# Substitutions in a nanobody directed at a cupin protein

A protein surface made of loops and strands poses a problem of competition with water. Its exposed peptide groups and charged side chains are already well solvated, so a binder must replace the hydrogen bonds it displaces while also fitting the nonpolar groups between them. The site considered here belonged to a quercetin dioxygenase-like cupin family protein from Pseudomonadota, and the binder was a 120-residue nanobody (VHH). Every structure and binding outcome below was computed rather than measured.

Target sequence: MTDRQNPLPWVETGGGVSRRVLSHSPEVMLVEFRFGPDGFGAPHHHPHIQATYVREGRFEFTIDGVAHVISAGDTLIVPSNAVHSCRALEPGTLIDVFTPRRDDFL

Starting nanobody: QLQLVESGGGLVQAGGSMRLSCAASGTIDDLLVGWHRQAPGKQRELVARIIEEYTEYDDSVKGRFTISRDNTKNTVYLQMNSLKVEDTAVYYCAAEKVTWFGGEAAKTYWGQGTQVTVSS

Computed backbone of the complex, before any changes:
């Protein structure tokens, strides 16, 4: 049913971070986040459950006030509506999976 | 269009204190606001930034500088203590909308800068 999808264009999000949607369906979305040297994903929350995979770099990822230092190959789950933020300790890339799809990224 | 105006700079002796203000022409409640500085012949560098209650500082200023905000006045402050000659620079305020969960591309607004000169 679903064929390979082309990524959507990069979007500059502020804070030295860019994102692009890699693929999506109503149930799930894969998003790439690229962090520069001072990259900062500001605190926010959303009802979507998020799985985060560190493709490259090193990050301080904070969930509900608890900081986690993560690096390439590490993963974590952000529960629905948990407040989270992320700052680059080393430039790199996060791959985030959302369920359901983040319609606000389309 | 959001406008930012820095004030509070000037001449201060090493070891002294100074407070910079960045007044915005509109709401800054959900913006990432930062202070940057540029010394002669050097690249502009991030000094401190704030969004909501979260703050971050460059290692060279930790423990000496404090960033804070007053959303009712649309103003961000940089309190600088224990100033050193190497803190001499033009200090710029920048504000940007973080859109990583919302649709529009980010835009950064910059002030025109305020000179800080630390004499020995």
């Amino acid at each position: 049913m679903t064929d390979r999808q082309n990524p959507l264009p990069w979007v500059e999000t502020g804070g030295g971070v860019s994102r692009r949607v890699l693929s999506h369906s109503p149930e799930v979305m894969l998003v790439e986040f690229r962090f520069g040297p001072d990259g900062f994903g500001a605190p926010h929350h959303h009802p979507h459950i998020q799985a985060t995979y560190v493709r490259e770099g090193r990050f301080e990822f904070t969930i509900d006030g608890v900081a986690h230092v993560i690096s390439a190959g590490d993963t974590l789950i952000v529960p629905s509506n948990a407040v989270h933020s992320c700052r680059a300790l080393e430039p790199g890339t996060l791959i985030d999976v959302f369920t359901p799809r983040r319609d606000d990224f389309l | 269009q959001l406008q930012l105006v820095e004030s509070g700079g000037g001449l201060v002796q090493a070891g002294g204190s100074m407070r910079l203000s960045c007044a915005a022409s509109g709401t800054i409640d959900d913006l990432l606001v930062g202070w940057h500085r540029q010394a002669p012949g050097k690249q502009r560098e991030l000094v401190a930034r704030i969004i909501e209650e979260y703050t971050e500082y460059d290692d060279s200023v930790k423990g000496r500088f404090t960033i804070s905000r007053d959303n009712t006045k649309n103003t961000v402050y940089l309190q600088m203590n224990s100033l050193k000659v190497e803190d001499t620079a033009v200090y710029y305020c920048a504000a940007e909308k973080v859109t990583w969960f919302g649709g529009e591309a980010a835009k950064t607004y910059w002030g025109q800068g305020t000179q800080v000169t630390v004499s020995s």

Residues are numbered sequentially along each chain, not by an antibody scheme, and belong to the binder unless marked as the target's. A script chose the substitutions and applied them to the best design so far, termed the template. The starting nanobody, which could not be placed confidently on the target, was the first template.

## 1. L32I/G102Y

Following L32I/G102Y, the nanobody was predicted to bind more weakly. The substitutions moved a side-chain branch in the first complementarity-determining loop (CDR1) and added an aromatic ring to CDR3. Neither design nor template had a reliable pose, so contacts could not explain the decline, and the template was kept.

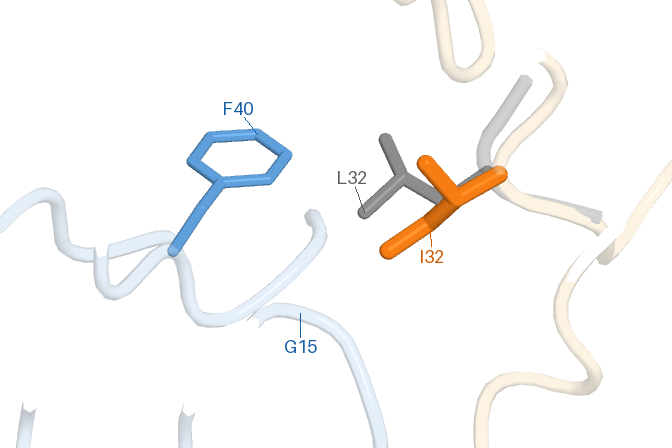
L32I near target G15 and F40, with the old side chain gray, the new one orange and target residues blue. These views use one predicted model apiece and draw its polar contacts as dashes; the description keeps to bonds found in a majority of the models.

## 2. F101Y/G102N

When F101Y/G102N was examined, predicted binding was essentially unaffected. Adding a hydroxyl and an amide to CDR3 left the nanobody's placement unresolved, and neither was retained.

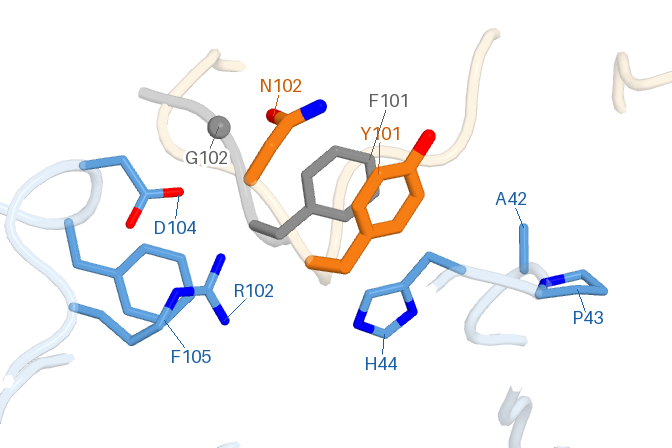
F101Y/G102N with target H44, R102, D104 and F105.

## 3. G103D

With G103D introduced, the computed affinity held roughly steady. Exchanging a flexible CDR3 glycine for a carboxylate produced no well-defined interface, and the starting sequence remained the template.

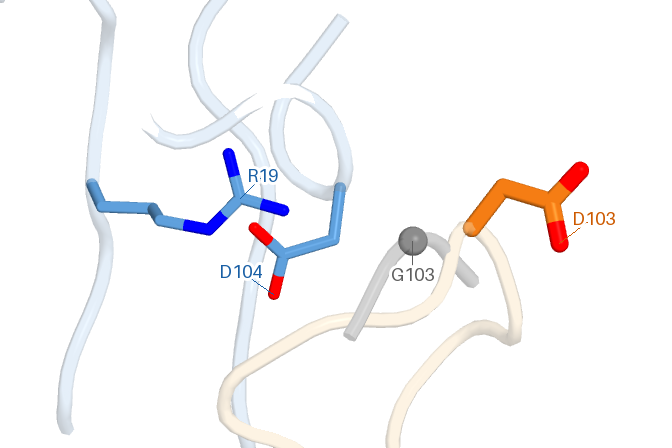
G103D beside target R19 and D104.

## 4. L32I/E104R

The L32I/E104R design was predicted to engage the target less strongly than the template did. It combined the CDR1 isoleucine with a charge reversal in CDR3, again lacked a dependable pose, and was discarded. Both designs containing L32I had declined, but neither tested it alone.

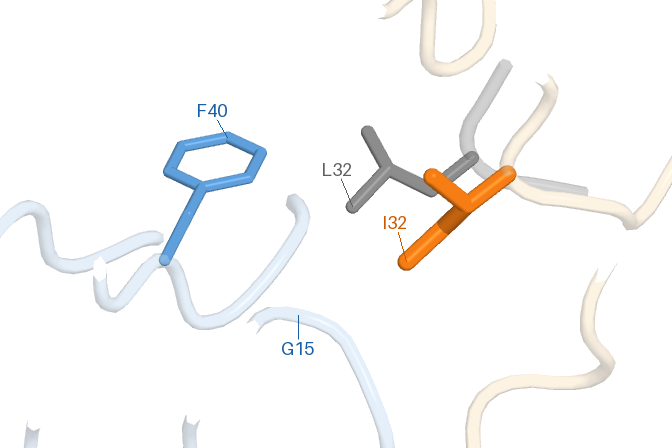
L32I with target G15 and F40.

## 5. G103S/A105S

G103S/A105S stabilized the modelled complex, and a defined pose emerged. In CDR3, S105 packed against target E12 and hydrogen-bonded to its backbone, whereas S103 only grazed target V11, R19 and D104 to L106. A hydroxyl can satisfy an exposed peptide group as a methyl cannot, although the contributions of the two serines were not separated. Both entered the template.

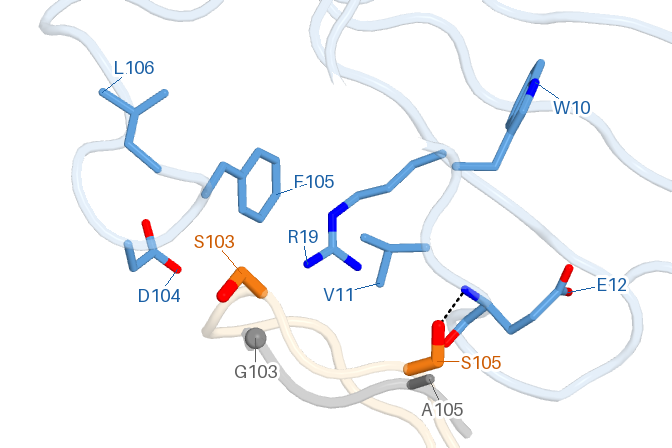
G103S/A105S among target V11, E12, R19 and D104 to L106.

## 6. R49F/S103Y

With R49F/S103Y, the nanobody appeared in the prediction to bind far less tightly. R49 in CDR2 had hydrogen-bonded to the backbone of target D38 and rested against target D38 and F40, while S103 had made only slight contact. The new design had no trustworthy placement and was rejected. Phenylalanine's inability to donate a side-chain hydrogen bond may have mattered, as may the bulk of Y103.

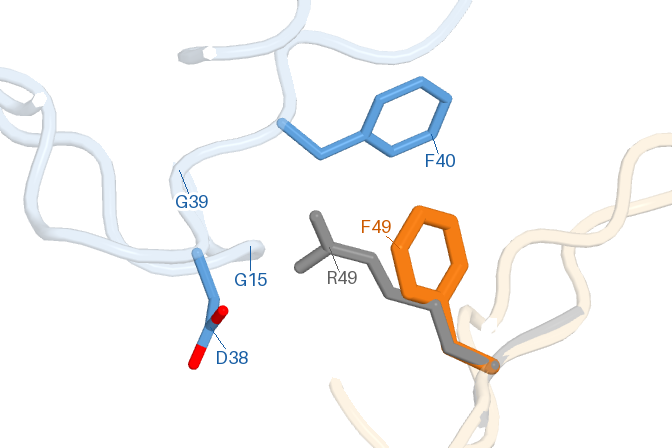
R49F laid onto the earlier design's pose, near target D38, G39 and F40.

## 7. S103K

Following S103K, the nanobody was expected to bind more strongly. Where serine had merely brushed the surface, lysine packed against target F105 and L106 and hydrogen-bonded to the latter's backbone. Its length presumably let the methylene groups reach these nonpolar residues while the amine found a polar partner. Elsewhere, E56 gained packing against target R87. K103 was carried forward.

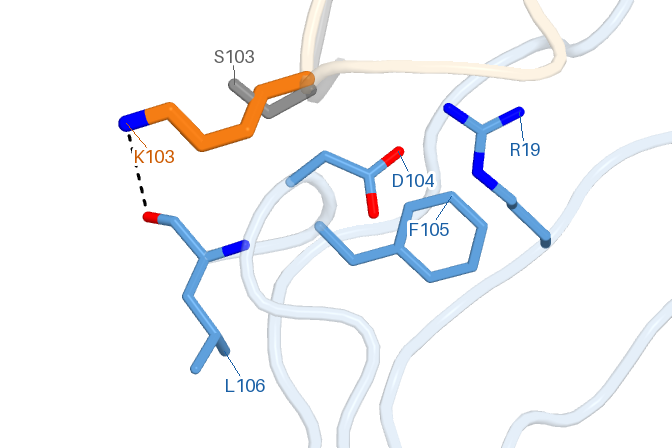
S103K with target R19, D104, F105 and L106.

## 8. W100A/G102Y

When W100A/G102Y was examined, predicted binding was greatly diminished. W100 in CDR3 had nestled among target T13, F33, G41, A42 and H44, with hydrogen bonds to target H44 and the target A42 backbone. The G102 backbone had bonded to target R19 and D104. No reliable pose survived, and the design was dropped. Removing the indole probably left a cavity, but Y102 could also have contributed.

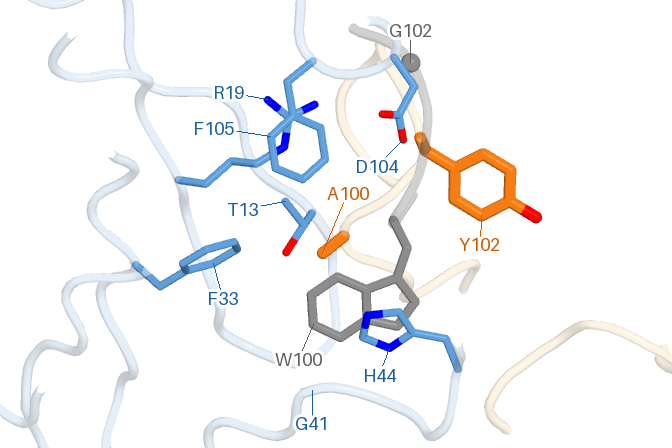
W100A/G102Y among target T13, R19, F33, G41, H44 and D104.

## 9. R49K/A106T

With R49K/A106T introduced, the computed affinity fell sharply. R49 had contacted target D38 and F40, and A106 in CDR3 had paired backbone to backbone with target E12; afterwards the placement was uncertain. Lysine kept the charge but lacked the flat guanidinium group, and branched threonine might have hindered the pairing. Either could explain the loss, and the template stood.

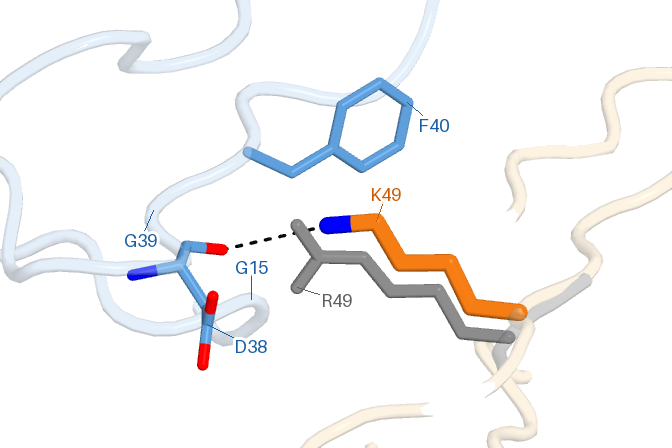
R49K near target G15, D38, G39 and F40.

## 10. G102K

The G102K design was predicted to engage the target far less strongly than the template did. Glycine's backbone had hydrogen-bonded to target R19 and D104, whereas the lysine design could not be positioned with confidence. The loop, in this template, apparently accommodated the side chain poorly, and glycine was kept.

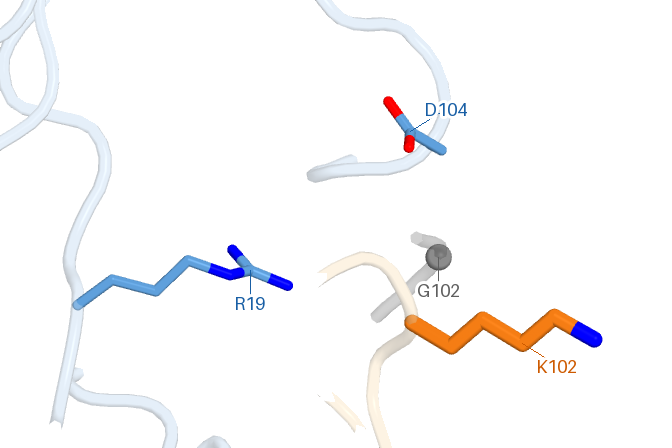
G102K beside target R19 and D104.

## 11. E56N

E56N stabilized the predicted complex. In CDR2, glutamate had packed against target R87 and formed a salt bridge with it, while asparagine kept only the packing. These contacts did not explain the gain, although a neutral amide may cost less to desolvate than a carboxylate. N56 joined the template.

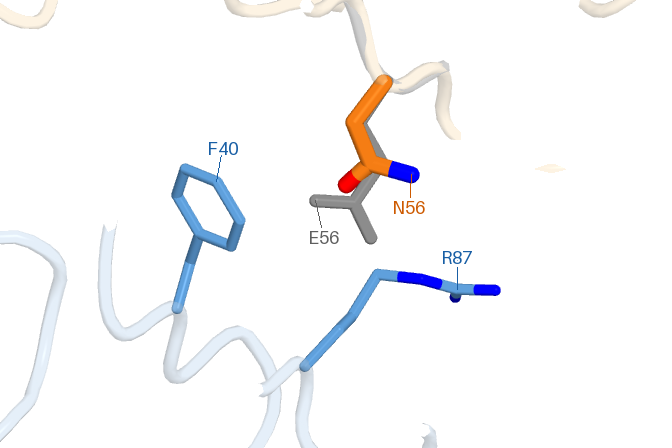
E56N with target F40 and R87.

## 12. F101Y/K103S

With F101Y/K103S, the modelled nanobody appeared to bind much less tightly. Y101 hydrogen-bonded to target H44 and packed against target D104, both of which phenylalanine had only skimmed. However, S103 gave up lysine's hold on target F105 and L106. W100 also lost packing against target T13 and A42, and took over from T99 a backbone hydrogen bond to target R19. Given design 7, losing lysine seemed the likelier cause. The pair was not adopted.

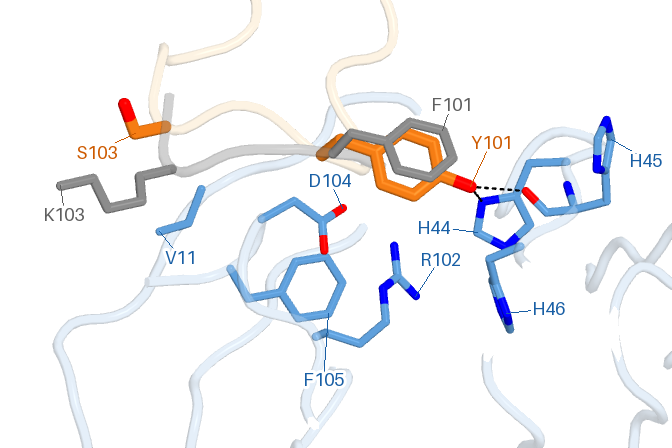
F101Y/K103S among target V11, H44, D104 and F105.

## 13. K97N/F101Y

Following K97N/F101Y, the nanobody was predicted to bind more strongly. With K103 present, Y101 replaced phenylalanine's glancing contacts with packing against target H44 and a hydrogen bond to the target H45 backbone. Position 97, also in CDR3, stayed peripheral, grazing target T13 and now G14. A106 gained packing against target E12, while K103 lost it against target F105. The tyrosine hydroxyl offered a plausible benefit, but its effect was inseparable from that of K97N. Both were retained.

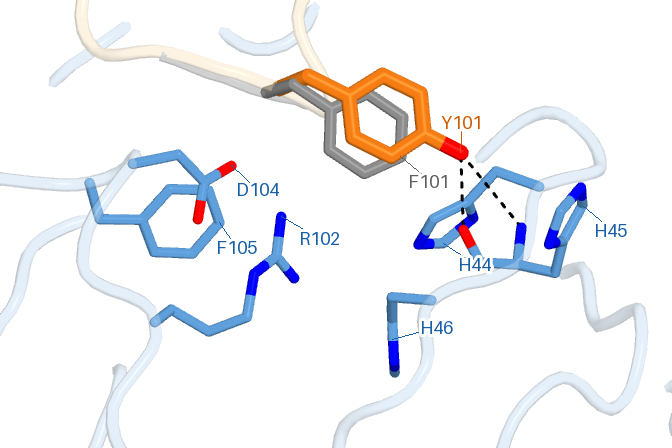
F101Y near target H44, H45, H46 and D104.

## 14. N56H

When N56H was examined, computed binding was largely unaffected. Asparagine lay against target F40 in this template, and histidine lay against target R87 instead. The exchange seemed about even, so N56 stayed.

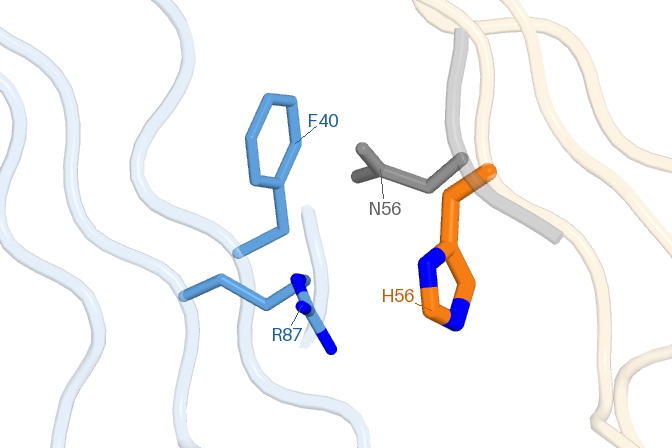
N56H with target F40 and R87.

## 15. Y54I/A106R

With Y54I/A106R introduced, the predicted affinity fell steeply. Y54 in CDR2 had rested on target P43, a typical aromatic–proline pairing, and A106 had both packed against and backbone-bonded to target E12. The design lacked a credible pose and was set aside. Loss of the ring, crowding by arginine, or both may have been responsible.

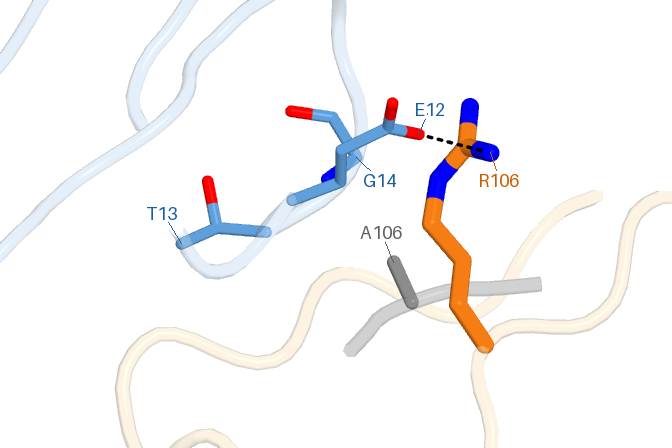
A106R beside target E12, T13 and G14.

## 16. E104S/S105P

The E104S/S105P design was computed to engage the target much less strongly than the template did. Position 104 made only faint contact before and after, but proline lost the hydrogen bond and packing of S105 with target E12. T99 and W100 also lost contacts, and K62 approached the like-charged target R87, although Y101 and A106 gained some packing. Proline's rigidity and lack of a hydroxyl plausibly disturbed CDR3, though an effect of E104S was not excluded. The template was unchanged.

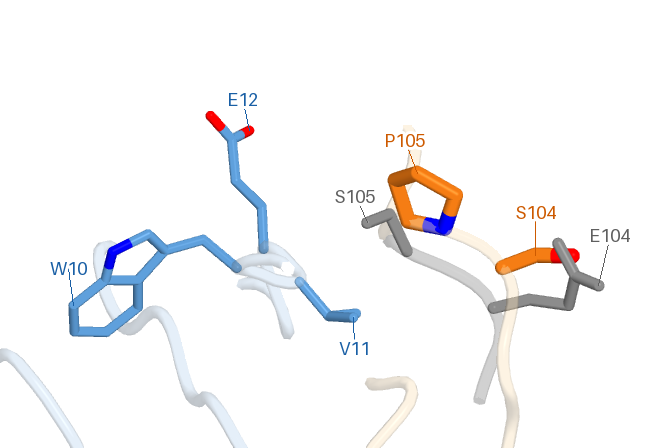
E104S/S105P near target W10, V11 and E12.

## 17. L31M/G102K

L31M/G102K stabilized the modelled complex. Position 31 in CDR1 made no persistent target contact as either residue. K102 kept glycine's backbone hydrogen bond to target R19 but not that to target D104. Meanwhile, the T99 side chain gained a bond to target R19, K103 paired backbones with target D104, and W100 lost packing against target A42.

The contacts did not explain the contrast with design 10. Either L31M or the intervening substitutions at 56, 97 and 101 may have changed how the loop accommodated lysine. This design became the template.

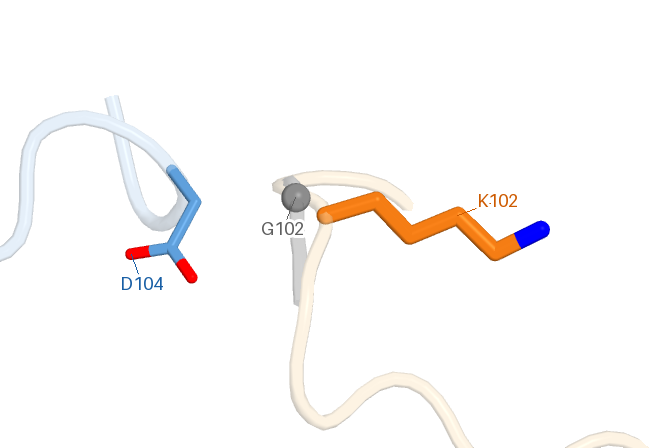
G102K beside target D104.

## 18. T99L

With T99L, the nanobody appeared in the prediction to bind far less tightly. T99 in CDR3 had used both hydroxyl and backbone in a hydrogen-bond network involving the target's R19 side chain and E12 and T13 backbone. Leucine, larger and nonpolar, probably could not sustain that network. The pose became indeterminate, and threonine was kept.

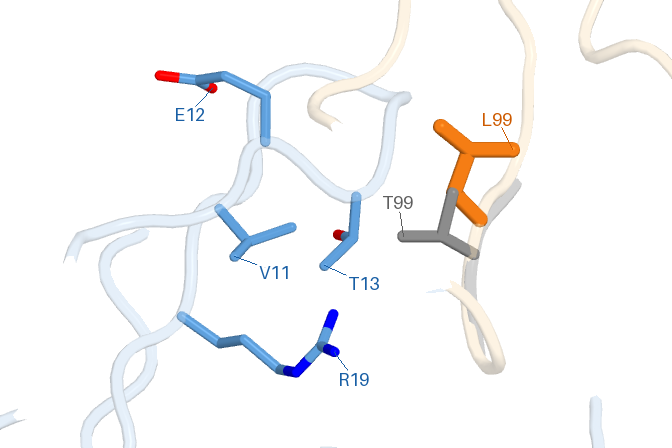
T99L among target V11, E12, T13 and R19.

## The resulting design and the preferences of the site

Design 17 was the best overall, carrying L31M/E56N/K97N/F101Y/G102K/G103K/A105S relative to the start. It had a confidently modelled interface and was predicted to bind far better than the starting nanobody.

Final sequence: QLQLVESGGGLVQAGGSMRLSCAASGTIDDMLVGWHRQAPGKQRELVARIIEEYTNYDDSVKGRFTISRDNTKNTVYLQMNSLKVEDTAVYYCAAENVTWYKKESAKTYWGQGTQVTVSS

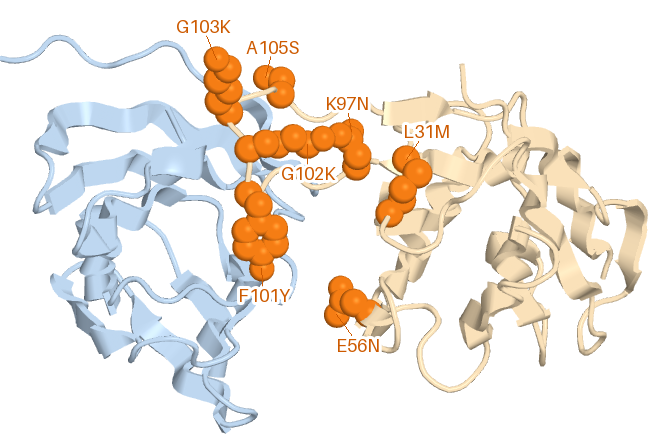
The whole final complex, with the target pale blue, the binder pale orange and side chains that differ from the start as orange spheres.

The predictions favored a CDR3 that satisfied the target's exposed backbone. Small hydroxyl-bearing residues at 99 and 105, with alanine at 106, lay along target E12 and T13. Tryptophan at 100 packed among target T13, F33, G41 and H44, tyrosine at 101 reached the target H45 backbone, and a long lysine at 103 covered target F105 and L106. Outside CDR3, R49 bonded to the target D38 backbone, L32 and I51 supplied nonpolar packing against target F40, and aromatic Y54 met target P43. Position 56 favored a neutral polar residue over glutamate.

The predictions disfavored leucine at 99, and lysine at 102 was acceptable only in the later sequence context. Evidence from paired substitutions also argued against removing W100, R49 or Y54, shortening K103, placing proline at 105 or enlarging A106. Overall, the favored binder preserved its backbone hydrogen bonds and aromatic packing while extending side chains toward neighboring groups on the target.